Researcher: The target is a bacterial DUF2007 domain-containing protein, with this sequence: MKKVYSSPNFSLAALFKGILEENGIACIMKNEHIANLGGEVPTNECWPEVWVLNDEDFDKAVEIISKQKQDRFLPSWNCPKCGENIEGQFTECWNCGYERKL

The starting minibinder is: HPPSEETKELIREFIRQLIEAIENGDYEKVVEILREMLRVLNKDDWKEAKEMLREKLKERGIDREAIKKLFQMMQYFQRNL

In silico complex, binder last:
């Protein structure tokens, strides 16, 4: 069993666990209850973590997660319909549904 | 073709469950609901569901950051399927 993701952002940890499962990768989340402590962001040692159950899935899982982070270097853009600033990895405006063609 | 009334009712139930999960901060439940929606809705119904969801979240006064987070999760999820 190997760790493939850790983040203070519980929603992202839950998301990547779901993505890995849809790709046929058995995984679990550890420290999922940290978000319920009522404090500030915990130390990285207490962050939600995603672990693959089968070590053979490690490289595939890391690649899947890595691809999602790759697009973070794309420049942001302003939605022409509503004016909202959208991070470069997203092609749809969350506020109004405008889809950017690339 | 617009979704049937049965499909619209199914979408409304998914939206109700999503809003409840978001209000409870239960993002594992949010992911579970999104996976079920993708299993049972076709692509056109899914697009309609997103429009109905966005409208309902704004109507309920859901926090803008929570709306943003949900649609970002949906985009990440769609790209890996």
């Amino acid at each position: 069993m190997k760790k493939v993701y850790s983040s203070p952002n519980f929603s992202l940890a839950a998301l990547f666990k779901g993505i890995l499962e849809e790709n046929g990768i058995a995984c679990i989340m550890k420290n999922e209850h940290i978000a319920n402590l009522g404090g500030e962001v915990p130390t990285n040692e207490c962050w939600p973590e995603v672990w693959v159950l089968n070590d053979e899935d490690f490289d595939k899982a890391v690649e899947i997660i890595s691809k999602q982070k790759q697009d973070r270097f794309l420049p942001s853009w302003n939605c022409p319909k509503c004016g909202e600033n959208i991070e470069g990895q997203f092609t749809e405006c969350w506020n109004c549904g405008y889809e950017r063609k690339l | 073709h617009p979704p049937s009334e049965e499909t619209k009712e199914l979408i409304r139930e998914f939206i109700r469950q999503l809003i409840e999960a978001i209000e409870n901060g239960d993002y594992e439940k949010v992911v579970e609901i999104l996976r079920e929606m993708l299993r049972v809705l076709n692509k056109d119904d899914w697009k309609e569901a997103k429009e109905m969801l966005r409208e309902k979240l704004k109507e309920r006064g859901i926090d803008r950051e929570a709306i943003k987070k949900l649609f970002q999760m949906m985009q990440y999820f769609q790209r890996n399927l």

Modeller: All structures and binding effects here are predictions from modelled interfaces, not measurements.

Researcher: The first round is K50Y+M73L. Binder Lys50 forms a salt bridge with target Glu92, and binder Met73 rests against target Leu15. What happens?

Modeller: Computed binding goes down sharply, with no reliable placement for the binder. Tyrosine cannot replace lysine's charge, and leucine is branched where methionine is flexible, so either mutation could be responsible.

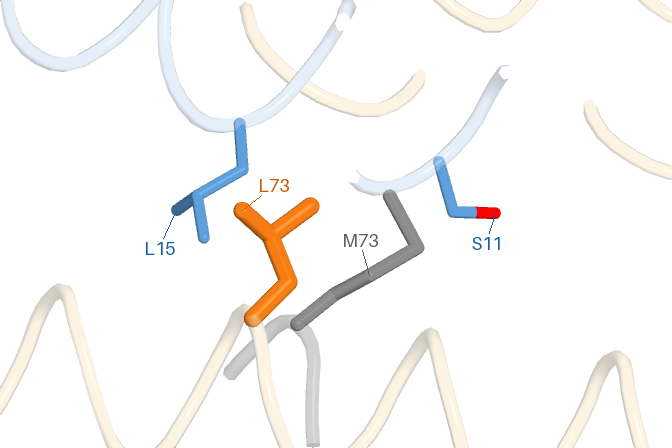
M73L beside target Ser11 and Leu15, with the old side chain in gray, the new one in orange and target residues in blue. Throughout, dashed lines are the polar contacts of just the one model drawn; only those that persist from model to model count as bonds in the text.

Researcher: What about R54K+Q72W? Binder Arg54 pairs with target Glu92, hydrogen-bonds to Trp94's backbone and lies against Asn95 and Cys96. Binder Gln72 touches target Phe90.

Modeller: The pair is predicted to diminish binding greatly, and the complex is too uncertain to read contacts from. Lysine may lack arginine's reach, or tryptophan may be too bulky.

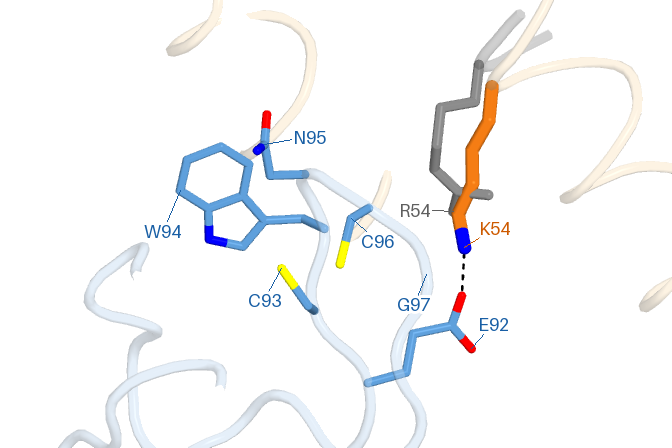
R54K next to the target stretch from Glu92 to Gly97.

Researcher: Next is I67M+Q78E+N80L, all in the binder's fourth helix. Ile67 touches target Trp94, Gln78 has no lasting contact, and Asn80 meets target Ile19 and hydrogen-bonds to Gln68.

Modeller: Computed binding goes up, and this becomes the baseline. Binder Met67 stays on target Trp94, Leu80 leans on target Glu22, and Glu78 sits near the like charge of target Glu92. Better nonpolar packing may outweigh that repulsion, but no mutation can be credited alone.

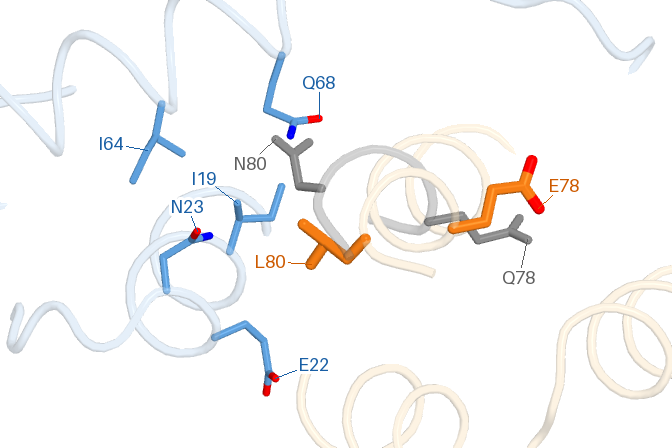
N80L and Q78E, with target Ile19, Glu22, Asn23, Ile64 and Gln68.

Researcher: And Q72E+R79K? Binder Gln72 sits on target Phe90, while binder Arg79 hydrogen-bonds to the backbone of target Gln68 and Gln89.

Modeller: Together they are predicted to boost binding, so both join the baseline. Binder Glu72 keeps Phe90, forms a salt bridge with target Arg72 and hydrogen-bonds to Gln89. Binder Lys79 only grazes target Gln68, while binder Gln75 gains hydrogen bonds to target Gln89 and Thr91. This polar network may explain the gain.

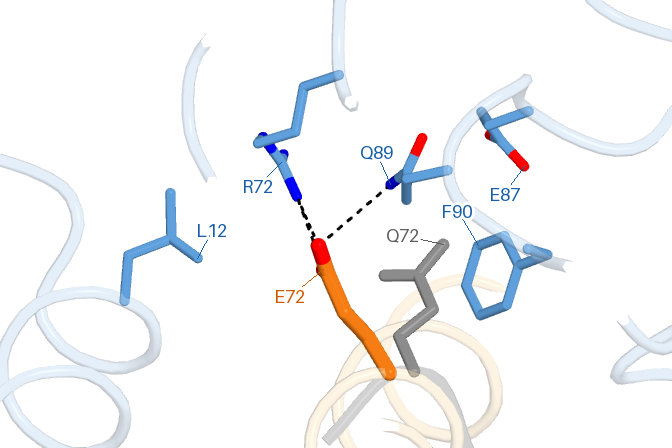
Q72E among target Leu12, Arg72, Glu87, Gln89 and Phe90.

Researcher: How does K47R+E72R+L80K fare? Binder Lys47 has no regular partner, Glu72 holds target Arg72, Gln89 and Phe90, and Leu80 touches target Glu22.

Modeller: Computed binding goes down. Binder Arg47 remains unengaged, and the binder's new Arg72 pairs with target Glu87 instead. Binder Lys80 hardly reaches target Glu22, and Gln75 loses its bonds to target Gln89 and Thr91. The new salt bridge apparently cannot offset the losses.

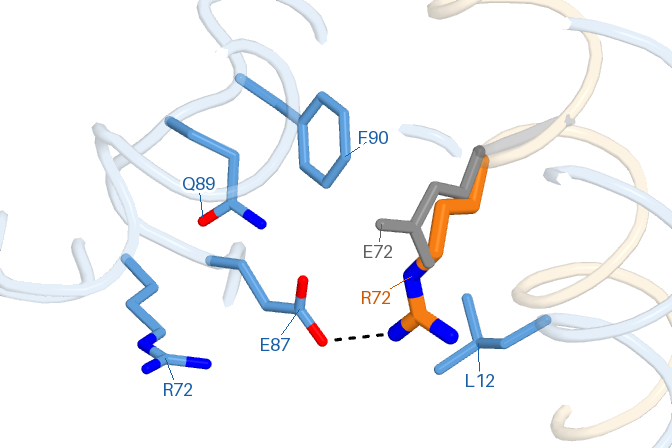
E72R with target Arg72, Glu87, Gln89 and Phe90.

Researcher: Consider E72N+Y76K. Binder Glu72 has its salt bridge to target Arg72, and binder Tyr76 lies against target Ile19 and Gln68.

Modeller: Predicted binding is about level, so the baseline stays. Binder Asn72 retains only target Phe90, while binder Lys76 touches target Leu15 and hydrogen-bonds to Gln68 and Gln89. A loss at one position may cancel a gain at the other.

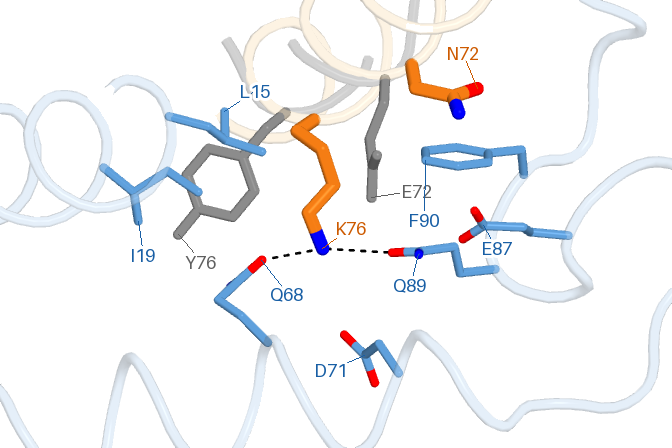
Y76K and E72N near target Leu15, Gln68, Gln89 and Phe90.

Researcher: What does F71V+F77W do? Binder Phe71 contacts target Trp94, and binder Phe77 covers target Leu15, Gly18 and Glu22.

Modeller: It is predicted to diminish binding severely. The binder shifts, with Val71 still on target Trp94 and Trp77 no longer reaching target Glu22. Valine may be too small, or tryptophan too large for the surface over Gly18.

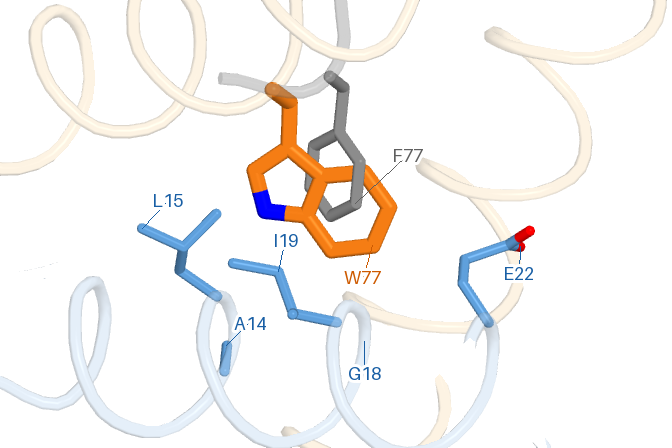
F77W against target Leu15, Gly18, Ile19 and Glu22.

Researcher: Now R35Y+K68W+Y76M. Binder Arg35 forms salt bridges with target Glu21 and Glu22, Lys68 touches target Trp94, and Tyr76 meets target Ile19 and Gln68.

Modeller: Computed binding goes down a long way. Binder Tyr35 rests on target Gly18 and Glu22, Trp68 contacts target Glu87, Phe90 and Trp94, and Met76 moves to target Leu12 and Leu15. The added packing probably cannot replace Arg35's charge pairing, though the other mutations may also cost something.

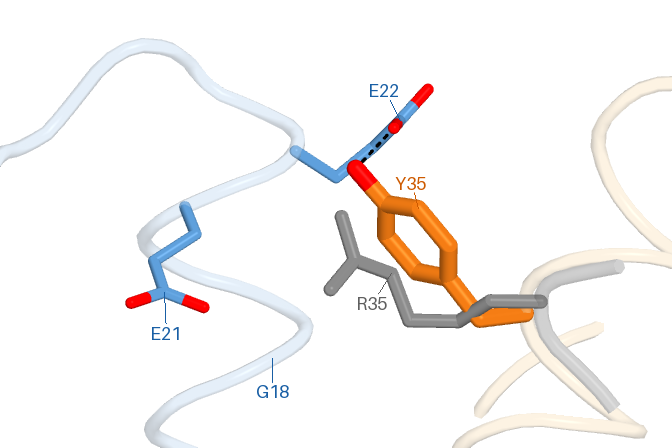
R35Y facing target Gly18, Glu21 and Glu22.

Researcher: Take K50E+R64Y+Q75F. Binder Lys50 pairs with target Glu92, Arg64 pairs with target Glu84 and touches Trp94, and Gln75 hydrogen-bonds to target Gln89 and Thr91.

Modeller: The predicted result is greatly diminished binding, without a trustworthy binding arrangement. Binder Glu50 would presumably repel target Glu92, Tyr64 has no positive charge, and Phe75's ring cannot make glutamine's hydrogen bonds.

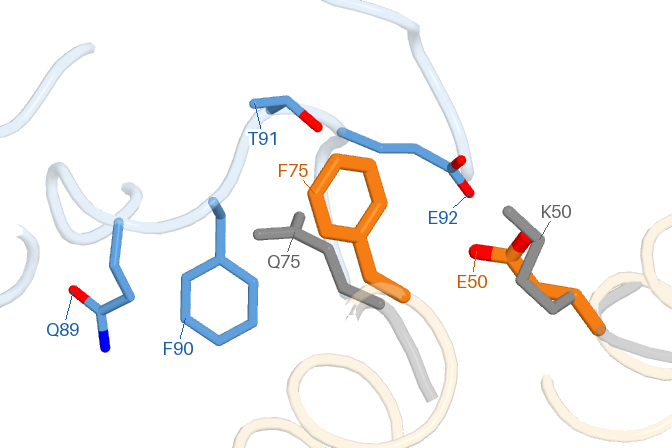
Q75F and K50E laid onto the baseline's pose, beside target Gln89, Phe90, Thr91 and Glu92.

Researcher: What of K58R+R64A+M73L? Binder Lys58 hydrogen-bonds to target Asn95's backbone, Arg64 engages target Glu84 and Trp94, and Met73 touches target Ser11 and Leu15.

Modeller: Computed binding goes down steeply. The binder moves, although Arg58 keeps the backbone bond and Leu73 adds target Leu12. Binder Ala64 touches target Trp94 but cannot pair with Glu84. That loss is a plausible cause, as is Leu73, which also appears in the first round.

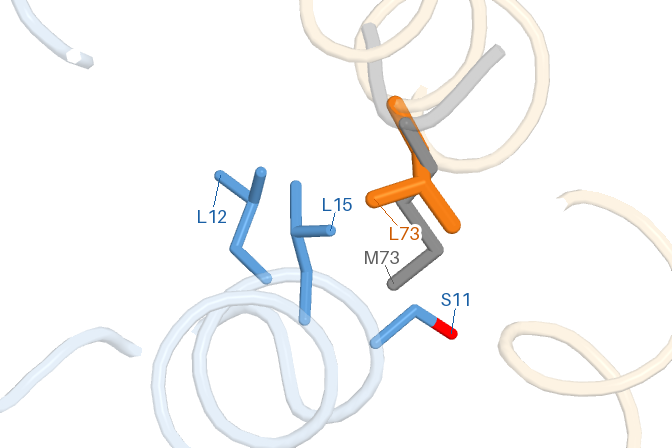
M73L with target Ser11, Leu12 and Leu15.

Researcher: Then R64M+L80K. Binder Arg64 again starts on target Glu84 and Trp94, and Leu80 on target Glu22.

Modeller: This combination is predicted to diminish binding. Binder Met64 keeps Trp94 without the salt bridge, Lys80 just brushes target Glu22 and Asn23, and binder Glu72 loses target Arg72. Packing alone may not suffice at position 64, though Lys80 could share the blame.

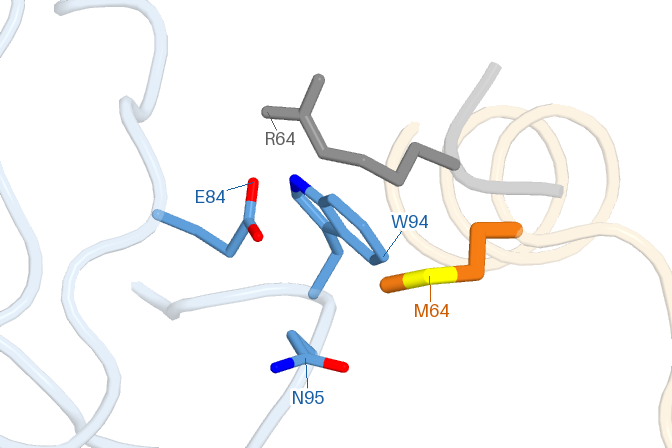
R64M near target Glu84, Trp94 and Asn95.

Researcher: How about V31L+R54K+K69L? Binder Val31 sits on target Ala14, Arg54 holds target Glu92 and Trp94 through Cys96, and Lys69 touches target Ser11.

Modeller: There is a large drop in computed binding. Binder Leu31 moves to target Gly18, and Leu69 stays on Ser11. Binder Lys54 keeps the salt bridge but loses the bond to target Trp94's backbone. Binder Glu28 also leaves target Phe10 and Met29, so the larger Leu31 may be displacing the second helix.

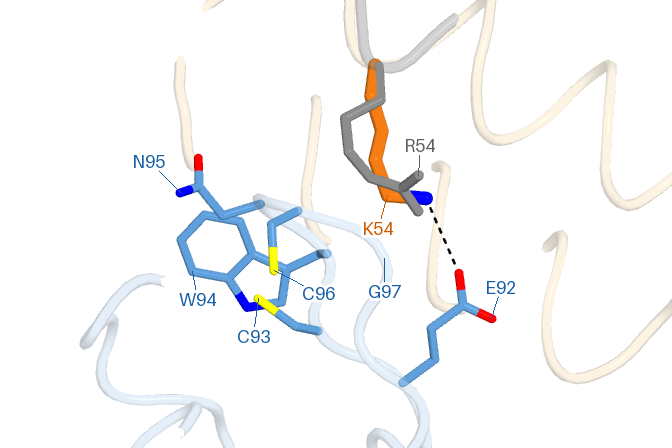
R54K alongside target Glu92, Trp94, Asn95 and Cys96.

Researcher: And K69E+F71L, where binder Lys69 touches target Ser11 and Phe71 touches target Trp94?

Modeller: Computed binding barely moves, and the baseline is kept. Both new side chains retain those partners, suggesting that charge matters little at 69 and that leucine can serve at 71. Binder Arg54 loses its backbone bond here too, so that loss alone probably does not explain the preceding round.

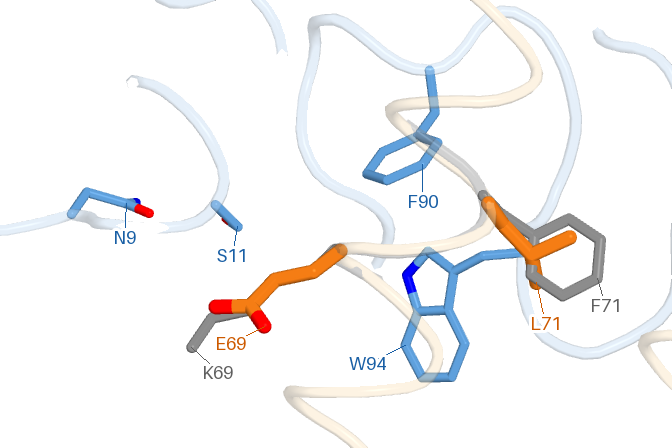
F71L and K69E with target Asn9, Ser11, Phe90 and Trp94.

Researcher: What about K47H alone? Lys47, in the binder's third helix, has no persistent target contact.

Modeller: It is predicted to leave binding essentially unchanged and is not carried forward. His47 finds no steady partner either, so the position probably contributes little.

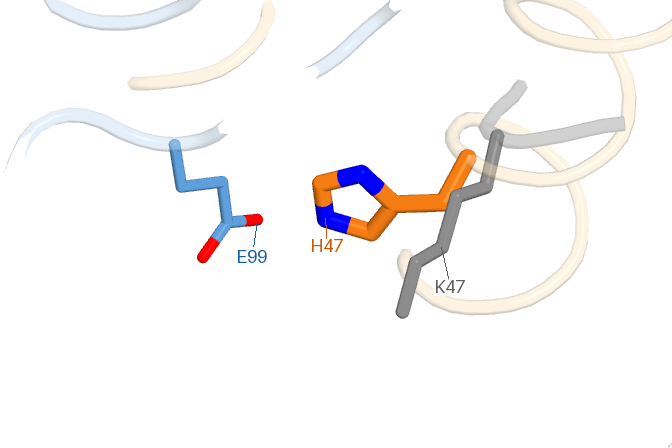
K47H with target Glu99.

Researcher: Next comes K68R. Binder Lys68 lies against target Trp94.

Modeller: Predicted binding stays about the same, as does the baseline. Binder Arg68 keeps Trp94 and adds target Phe90 and a salt bridge with Glu87. Binder Glu72 now lies near that same target glutamate, and their repulsion may offset the benefit.

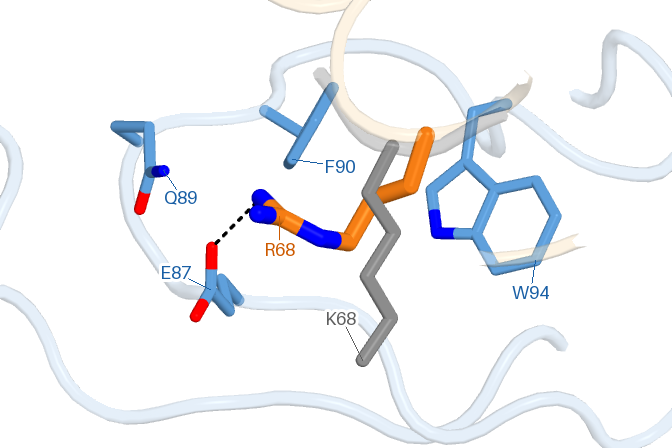
K68R among target Glu87, Gln89, Phe90 and Trp94.

Researcher: What does Y76R do? Binder Tyr76 rests on target Ile19 and Gln68.

Modeller: Computed binding goes up, making this the baseline. Binder Arg76 lies along target Leu15 and Gln68, hydrogen-bonds to Gln68's backbone and forms a salt bridge with Asp71. These gains seem to outweigh the nearby positive charge of target Arg72. Neither lysine nor methionine makes the Asp71 pairing in the earlier rounds.

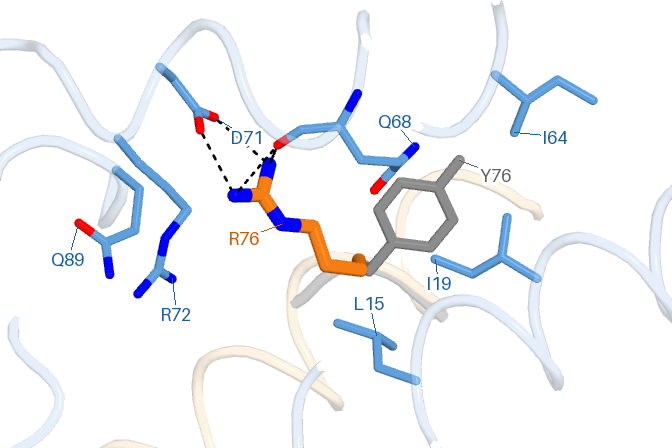
Y76R with target Leu15, Gln68, Asp71 and Arg72.

Researcher: And E28M+R64Q+M73E? Binder Glu28 touches target Phe10 and Met29 near the like-charged Glu32. Binder Arg64 pairs with target Glu84, and Met73 contacts target Ser11 and Leu15.

Modeller: These are predicted to diminish binding drastically, leaving no dependable model of the complex. Any relief of repulsion at 28 is probably outweighed by losing the Glu84 salt bridge or placing a charge against Leu15.

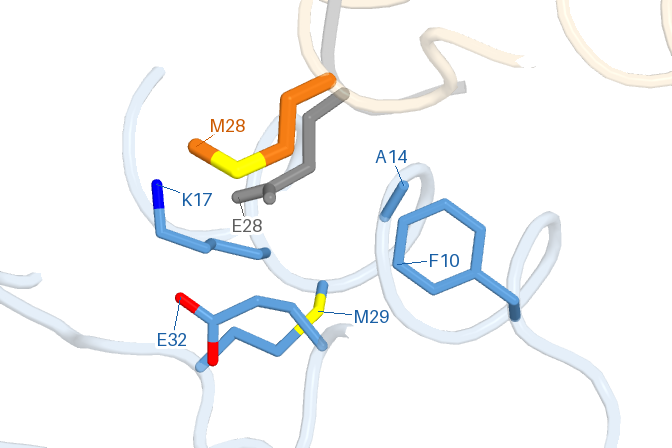
E28M laid onto the baseline's pose, with target Phe10, Lys17, Met29 and Glu32.

Researcher: Which design comes out best?

Modeller: The one carrying I67M+Q72E+Y76R+Q78E+R79K+N80L. Its predicted binding is far above the start's, and its interface is confidently modelled. Its sequence is: HPPSEETKELIREFIRQLIEAIENGDYEKVVEILREMLRVLNKDDWKEAKEMLREKLKERGIDREAMKKLFEMMQRFEKLL

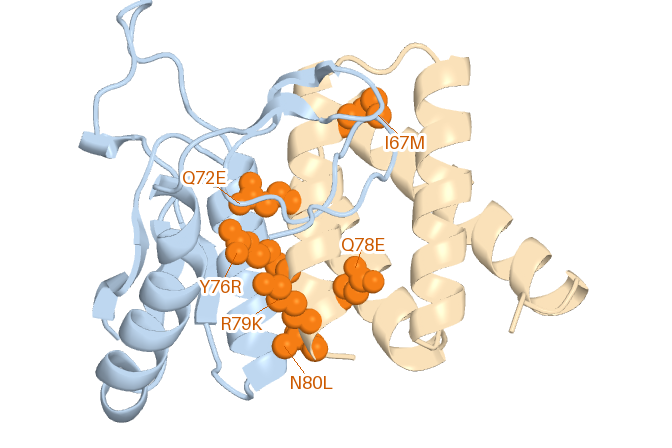
The final complex, with the target in pale blue, the binder in pale orange and side chains that differ from the start as orange spheres.

Researcher: What does this target want from a binder?

Modeller: The predictions favor positive side chains facing its acidic residues: binder Arg35 at target Glu21 and Glu22, Lys50 and Arg54 at Glu92, Arg64 at Glu84, and Arg76 at Asp71. Of these, only Arg76 is tested alone. They also favor binder Glu72 opposite target Arg72, and Gln75 for hydrogen bonds to target Gln89 and Thr91.

Nonpolar side chains of suitable size supply the packing. Binder Val31, Met73, Phe77 and Leu80 lie along the target helix from Ser11 to Glu22, while binder Met67 and phenylalanine or leucine at 71 meet target Trp94. Binder positions 47 and 69 appear tolerant.

The predictions argue against removing those positive charges, enlarging binder residues 31 or 77, replacing Met73 with leucine or glutamate, or putting lysine at 54 or 80. These warnings all come from combined mutations, so the individual causes remain uncertain.